Client: The target is a carbon storage regulator from Thalassoglobus, possibly just one domain of it: MEEAHISEPPFVFSMLILTRVVGQSMLIEDVHLRLEYADDRSIIFSLEKLSGGRETKVRIQRHQIVDVCYNVKLQLISVEGQSAKLGLEHPPSVSIQRFEDESPQN

The starting antibody Fv, numbered sequentially along each chain, is: VH: QVQLVQSGAEVKETGESLNISCKVSGNSFNERSVSWVRQMPGNGLEWMGRINLLLGYTNYRPSFQGHVTISADKSTSTAYLQWRSLKASDTAMYYCARSQGTPVGNVIQFPVVAIWGQGTMVTVSS VL: EIVMTQSPLTLPVTPGAPASISCRSSQSLYNDFGYYDLDWYLQKPGQSPQLLIYLASNRFSGVPDRFSGSGSGTDFTLKISRVEAEDVGVYYCMQDSKYHDFGQGTRLEIK

Where does it sit?

Consultant: Mainly along the target's Leu47 to Val58, two strand segments joined by a loop, with His32, Arg34 and Cys69 also in reach. Every structure and binding effect here is computed, so however plausible, none is a measurement.

Client: What does heavy-chain Pro111→Tyr / light-chain Asp96→Ala do?

Consultant: It brings a large predicted gain and becomes the parent. In CDR-H3, proline only grazes target Arg54, whereas tyrosine packs against target Glu55 and Lys57 and hydrogen-bonds to all three. Ala96 in CDR-L3 gives up a salt bridge to Arg54 but keeps the backbone bond. The pose shifts, bringing heavy-chain Ser33, Arg50 and Ser99 onto Glu55. Replacing proline frees a backbone NH for strand pairing, which may help, though neither mutation is tested alone.

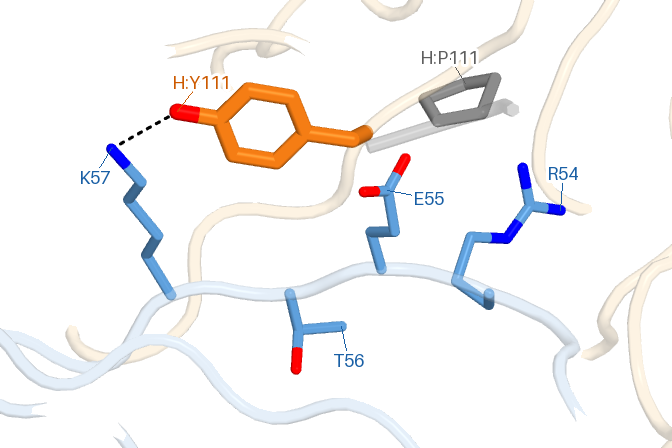
Heavy-chain Pro111→Tyr, old side chain gray and new orange, beside target Arg54 to Lys57 in blue. Each close-up shows one of several predicted models, with close polar atoms joined by dashes; the discussion ignores those that don't recur across predictions.

Client: And heavy-chain Leu54→Phe / Tyr111→Phe?

Consultant: This is predicted to be neutral, so the parent stays. Neither residue at 54 touches the target steadily. Phe111 loses the hydrogen bond to target Lys57 but retains the packing and backbone bonds, suggesting the hydroxyl is dispensable.

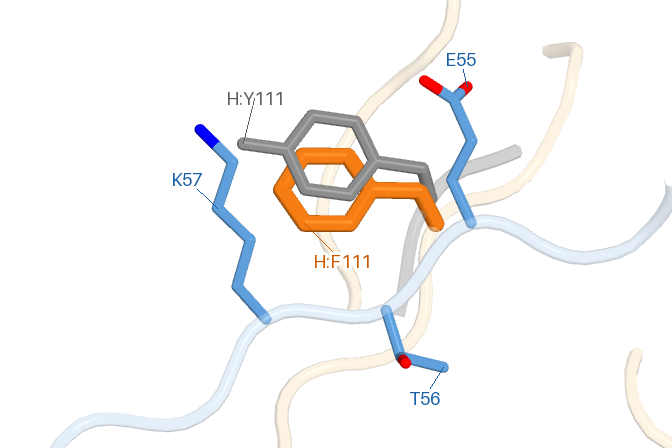
Heavy-chain Tyr111→Phe with target Glu55, Thr56 and Lys57.

Client: What about heavy-chain Arg50→Gln / Ser99→Arg?

Consultant: Predicted binding is weaker. In CDR-H2, Gln50 trades a salt bridge with target Glu48 for a hydrogen bond. Arg99 bridges target Glu48 and Glu55 instead, but the pose shifts and heavy-chain Ser33 loses Glu55. Supplying the charge from another position apparently does not preserve the fit.

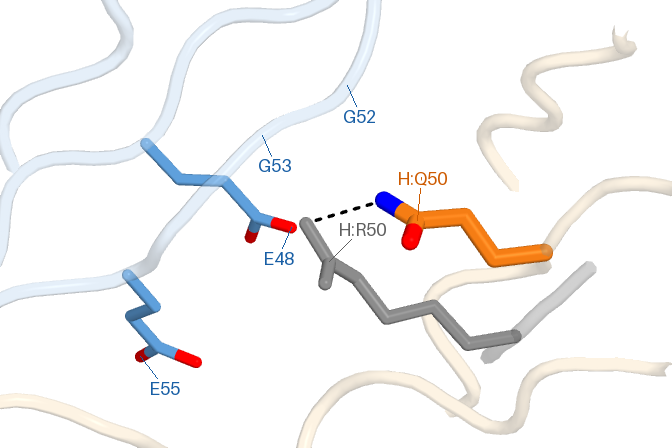
Heavy-chain Arg50→Gln with target Glu48, Gly53 and Glu55.

Client: Heavy-chain Thr58→Ile?

Consultant: Predicted binding holds steady. Threonine only brushes target Asn106, while isoleucine packs against Gln105 and Asn106 and adds a backbone hydrogen bond. These residues end the target chain and may be too mobile to offer much.

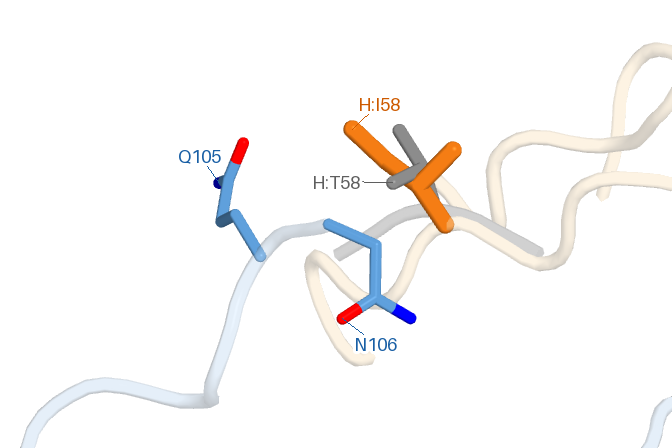
Heavy-chain Thr58→Ile with target Gln105 and Asn106.

Client: How does heavy-chain Arg50→His / Val107→Leu fare?

Consultant: There is no clear predicted change. His50 hydrogen-bonds to target Glu48, and heavy-chain Asn52 joins it, perhaps making up for the lost salt bridge. Leu107 loses the packing on target Val66 but keeps its backbone bond with Arg59.

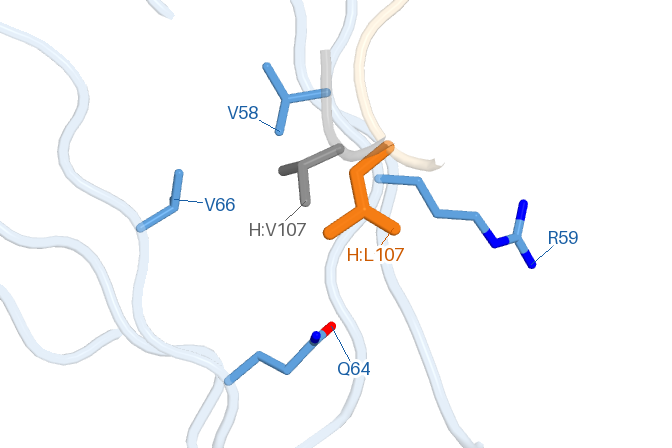
Heavy-chain Val107→Leu with target Val58, Arg59 and Val66.

Client: Light-chain Phe33→Asn / Asp39→Trp?

Consultant: The predicted loss is large, and no reliable pose emerges. In the parent's CDR-L1, Phe33 lightly touches target Leu47, Thr56, Asp67 and Val68, and Asp39 forms a salt bridge with target Arg54. Swapping that acid for a bulky ring could be the cause, but the two effects cannot be separated.

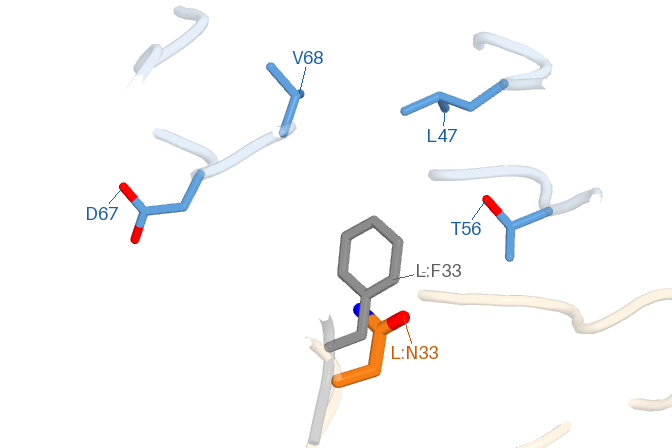
Light-chain Phe33→Asn with target Leu47, Thr56, Asp67 and Val68.

Client: What happens with light-chain Tyr99→Gly?

Consultant: It is predicted to be beneficial and is carried forward. Tyrosine packs on target Ser51 and Gly52, with a backbone bond to Ser51. Glycine bonds to the Gly52 backbone instead, and heavy-chain Arg50 gains a salt bridge with target Glu55. A small, flexible residue probably lets CDR-L3 settle better against this loop.

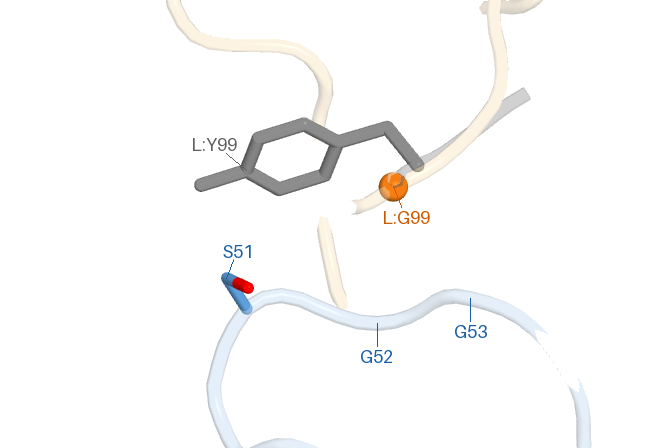
Light-chain Tyr99→Gly with target Ser51, Gly52 and Gly53.

Client: And heavy-chain Arg50→Glu / Phe110→Met?

Consultant: That design is predicted to bind worse. Glu50 forfeits the salt bridges to target Glu48 and Glu55 and puts a negative charge beside Glu48. Met110 packs on target Arg54 and Thr56 as phenylalanine does, so charge reversal is the likelier cause.

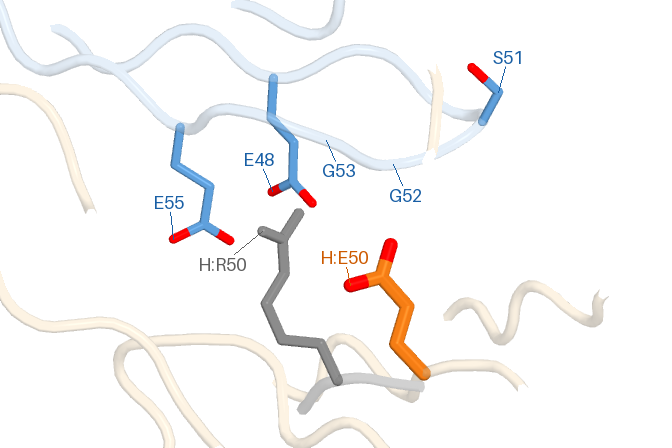
Heavy-chain Arg50→Glu with target Glu48, Gly53 and Glu55.

Client: Heavy-chain Arg32→Met / Ser33→Tyr?

Consultant: The pair is predicted to be deleterious. Position 32 in CDR-H1 makes no stable contact either way. Tyr33 replaces serine's hydrogen bond to target Glu55 with one to Glu48 and packs on both. The ring may crowd these acids, though the contacts do not settle it.

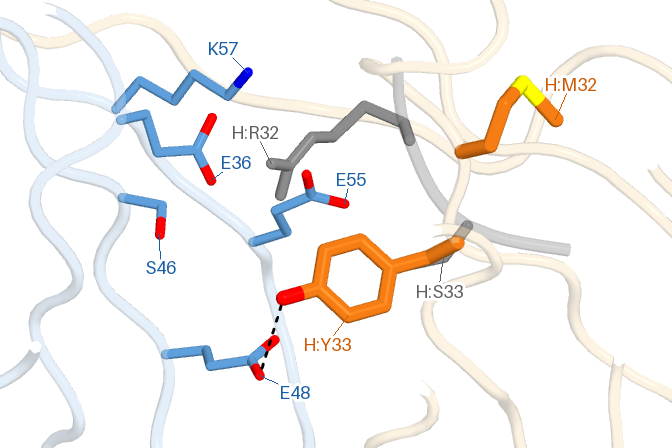
Heavy-chain Arg32→Met / Ser33→Tyr with target Glu48, Glu55 and Lys57.

Client: What about heavy-chain Ser99→Glu / light-chain Lys98→Trp?

Consultant: The predicted effect is neutral. Glu99 swaps a hydrogen bond to target Glu55 for a like-charge approach, and heavy-chain Arg50 loses its bridge there. Trp98 packs on target Lys49, which lysine only skims, so the two may offset each other.

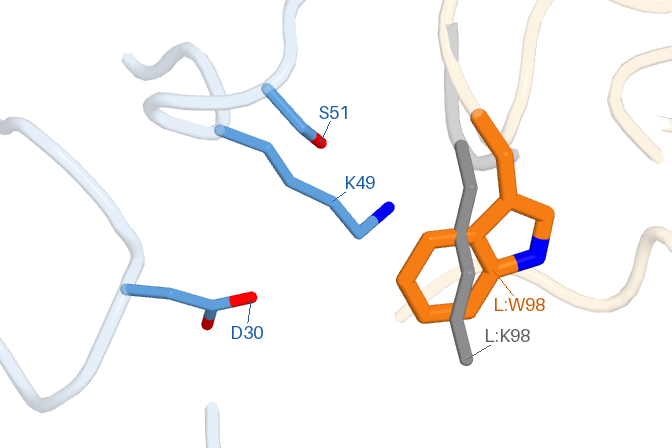
Light-chain Lys98→Trp with target Asp30, Lys49 and Ser51.

Client: Light-chain Asp37→Tyr?

Consultant: The result is a predicted loss. Tyrosine still packs on target Arg54 but cannot form aspartate's salt bridge. Extra packing elsewhere does not compensate, suggesting that the charge matters here.

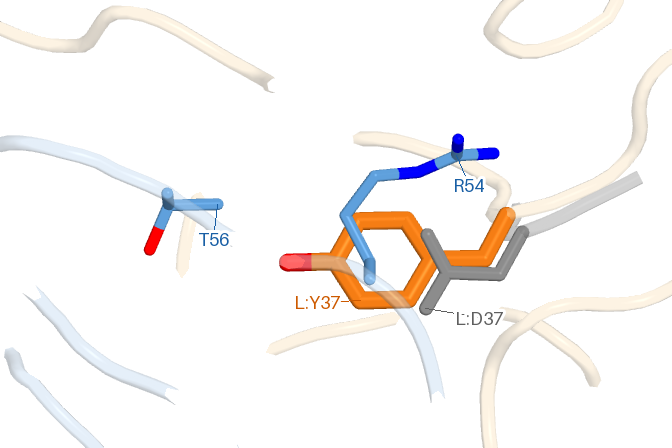
Light-chain Asp37→Tyr with target Arg54 and Thr56.

Client: How about heavy-chain Gln109→Thr / light-chain His100→Tyr?

Consultant: Predicted binding is stronger, making this the parent. Thr109 keeps the backbone bond with target Lys57, and Tyr100 packs on target Gly53 as histidine does. Light-chain Phe33 gains packing on target Thr56. Threonine's preference for strands might help, but the contacts explain little and neither mutation can claim the credit.

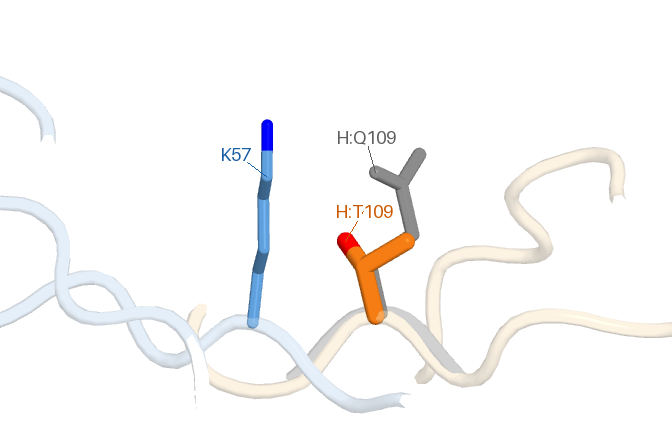
Heavy-chain Gln109→Thr with target Lys57.

Client: Heavy-chain Val107→Gly / light-chain Ser97→Arg?

Consultant: It is predicted to bind about as well as the parent. Gly107 loses contact with target Val66 but, like leucine earlier, keeps the backbone bond with Arg59. Ser97 scarcely touches the target, and arginine there approaches the positive target Lys49 without evident net cost.

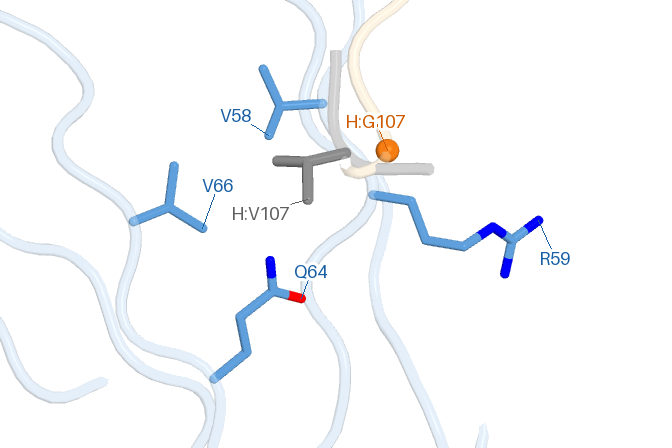
Heavy-chain Val107→Gly with target Val58, Arg59 and Val66.

Client: And light-chain Asp32→Ser / Lys98→Asn?

Consultant: Neither gain nor loss is predicted. Ser32 exchanges packing on target Cys69 for a hydrogen bond to the Val68 backbone. Asn98 turns a faint contact with target Ser51 into a hydrogen bond. Such bonds may merely replace ones to water.

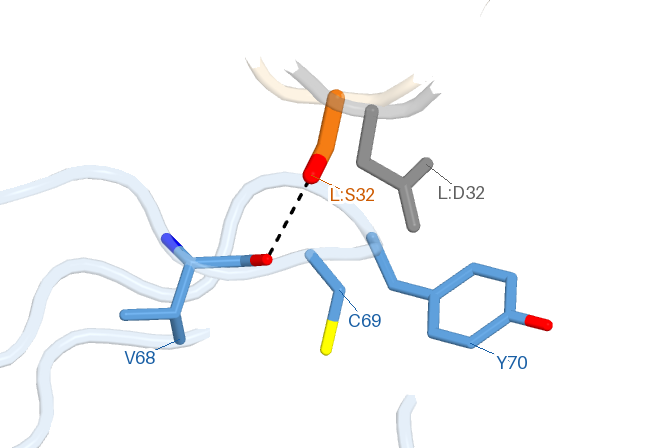
Light-chain Asp32→Ser with target Val68, Cys69 and Tyr70.

Client: What does heavy-chain Tyr57→Asn / light-chain Ala96→Gln do?

Consultant: Predicted binding is essentially unchanged. Asn57 loses tyrosine's hydrogen bond to target Glu48, while Gln96 adds one to target Arg54 on top of alanine's contacts, possibly an even trade.

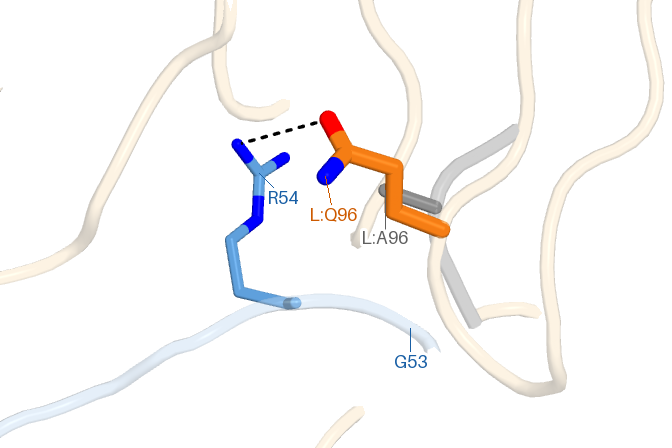
Light-chain Ala96→Gln with target Gly53 and Arg54.

Client: Which design is best overall?

Consultant: The one carrying heavy-chain Gln109→Thr / Pro111→Tyr and light-chain Asp96→Ala / Tyr99→Gly / His100→Tyr. It is predicted to bind far better than the start, with a confidently modelled interface: VH: QVQLVQSGAEVKETGESLNISCKVSGNSFNERSVSWVRQMPGNGLEWMGRINLLLGYTNYRPSFQGHVTISADKSTSTAYLQWRSLKASDTAMYYCARSQGTPVGNVITFYVVAIWGQGTMVTVSS VL: EIVMTQSPLTLPVTPGAPASISCRSSQSLYNDFGYYDLDWYLQKPGQSPQLLIYLASNRFSGVPDRFSGSGSGTDFTLKISRVEAEDVGVYYCMQASKGYDFGQGTRLEIK

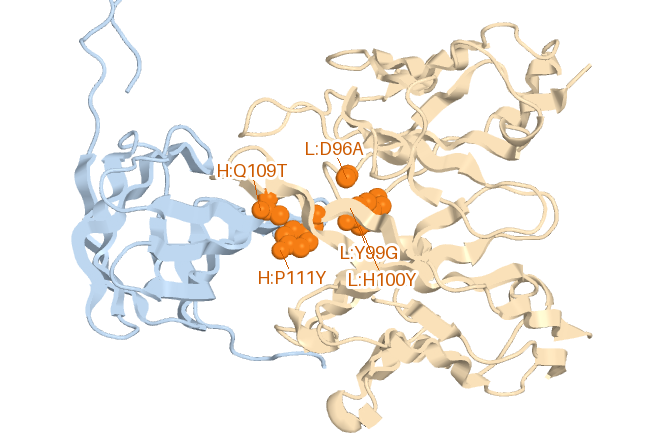
The final complex, target pale blue and binder pale orange, with side chains that differ from the start as orange spheres.

Client: So what does this target want from a binder?

Consultant: The predictions favor backbone pairing of heavy-chain 107, 109 and 111 with the target strand from Glu55 to Arg59. Tyrosine or phenylalanine suits 111, while the side chain at 107 seems to matter little.

Target Arg54 is best met by light-chain Asp37 and Asp39, with the clearer evidence for Asp37. Light-chain 96 needs no acid. Target Glu48 and Glu55 favor hydrogen-bond donors: arginine or perhaps histidine at heavy-chain 50, and a small serine at heavy-chain 33. Against the target's Ser51 to Gly53 loop, glycine is favored over tyrosine at light-chain 99, and light-chain Phe33 is worth keeping near target Leu47 and Val58.

The predictions argue against replacing the light-chain acids at 37 and 39 with rings and, from paired mutations only, against an acid at heavy-chain 50, bulk at heavy-chain 33 or moving the arginine to heavy-chain 99. Extra contacts at the target's chain end bring no predicted gain.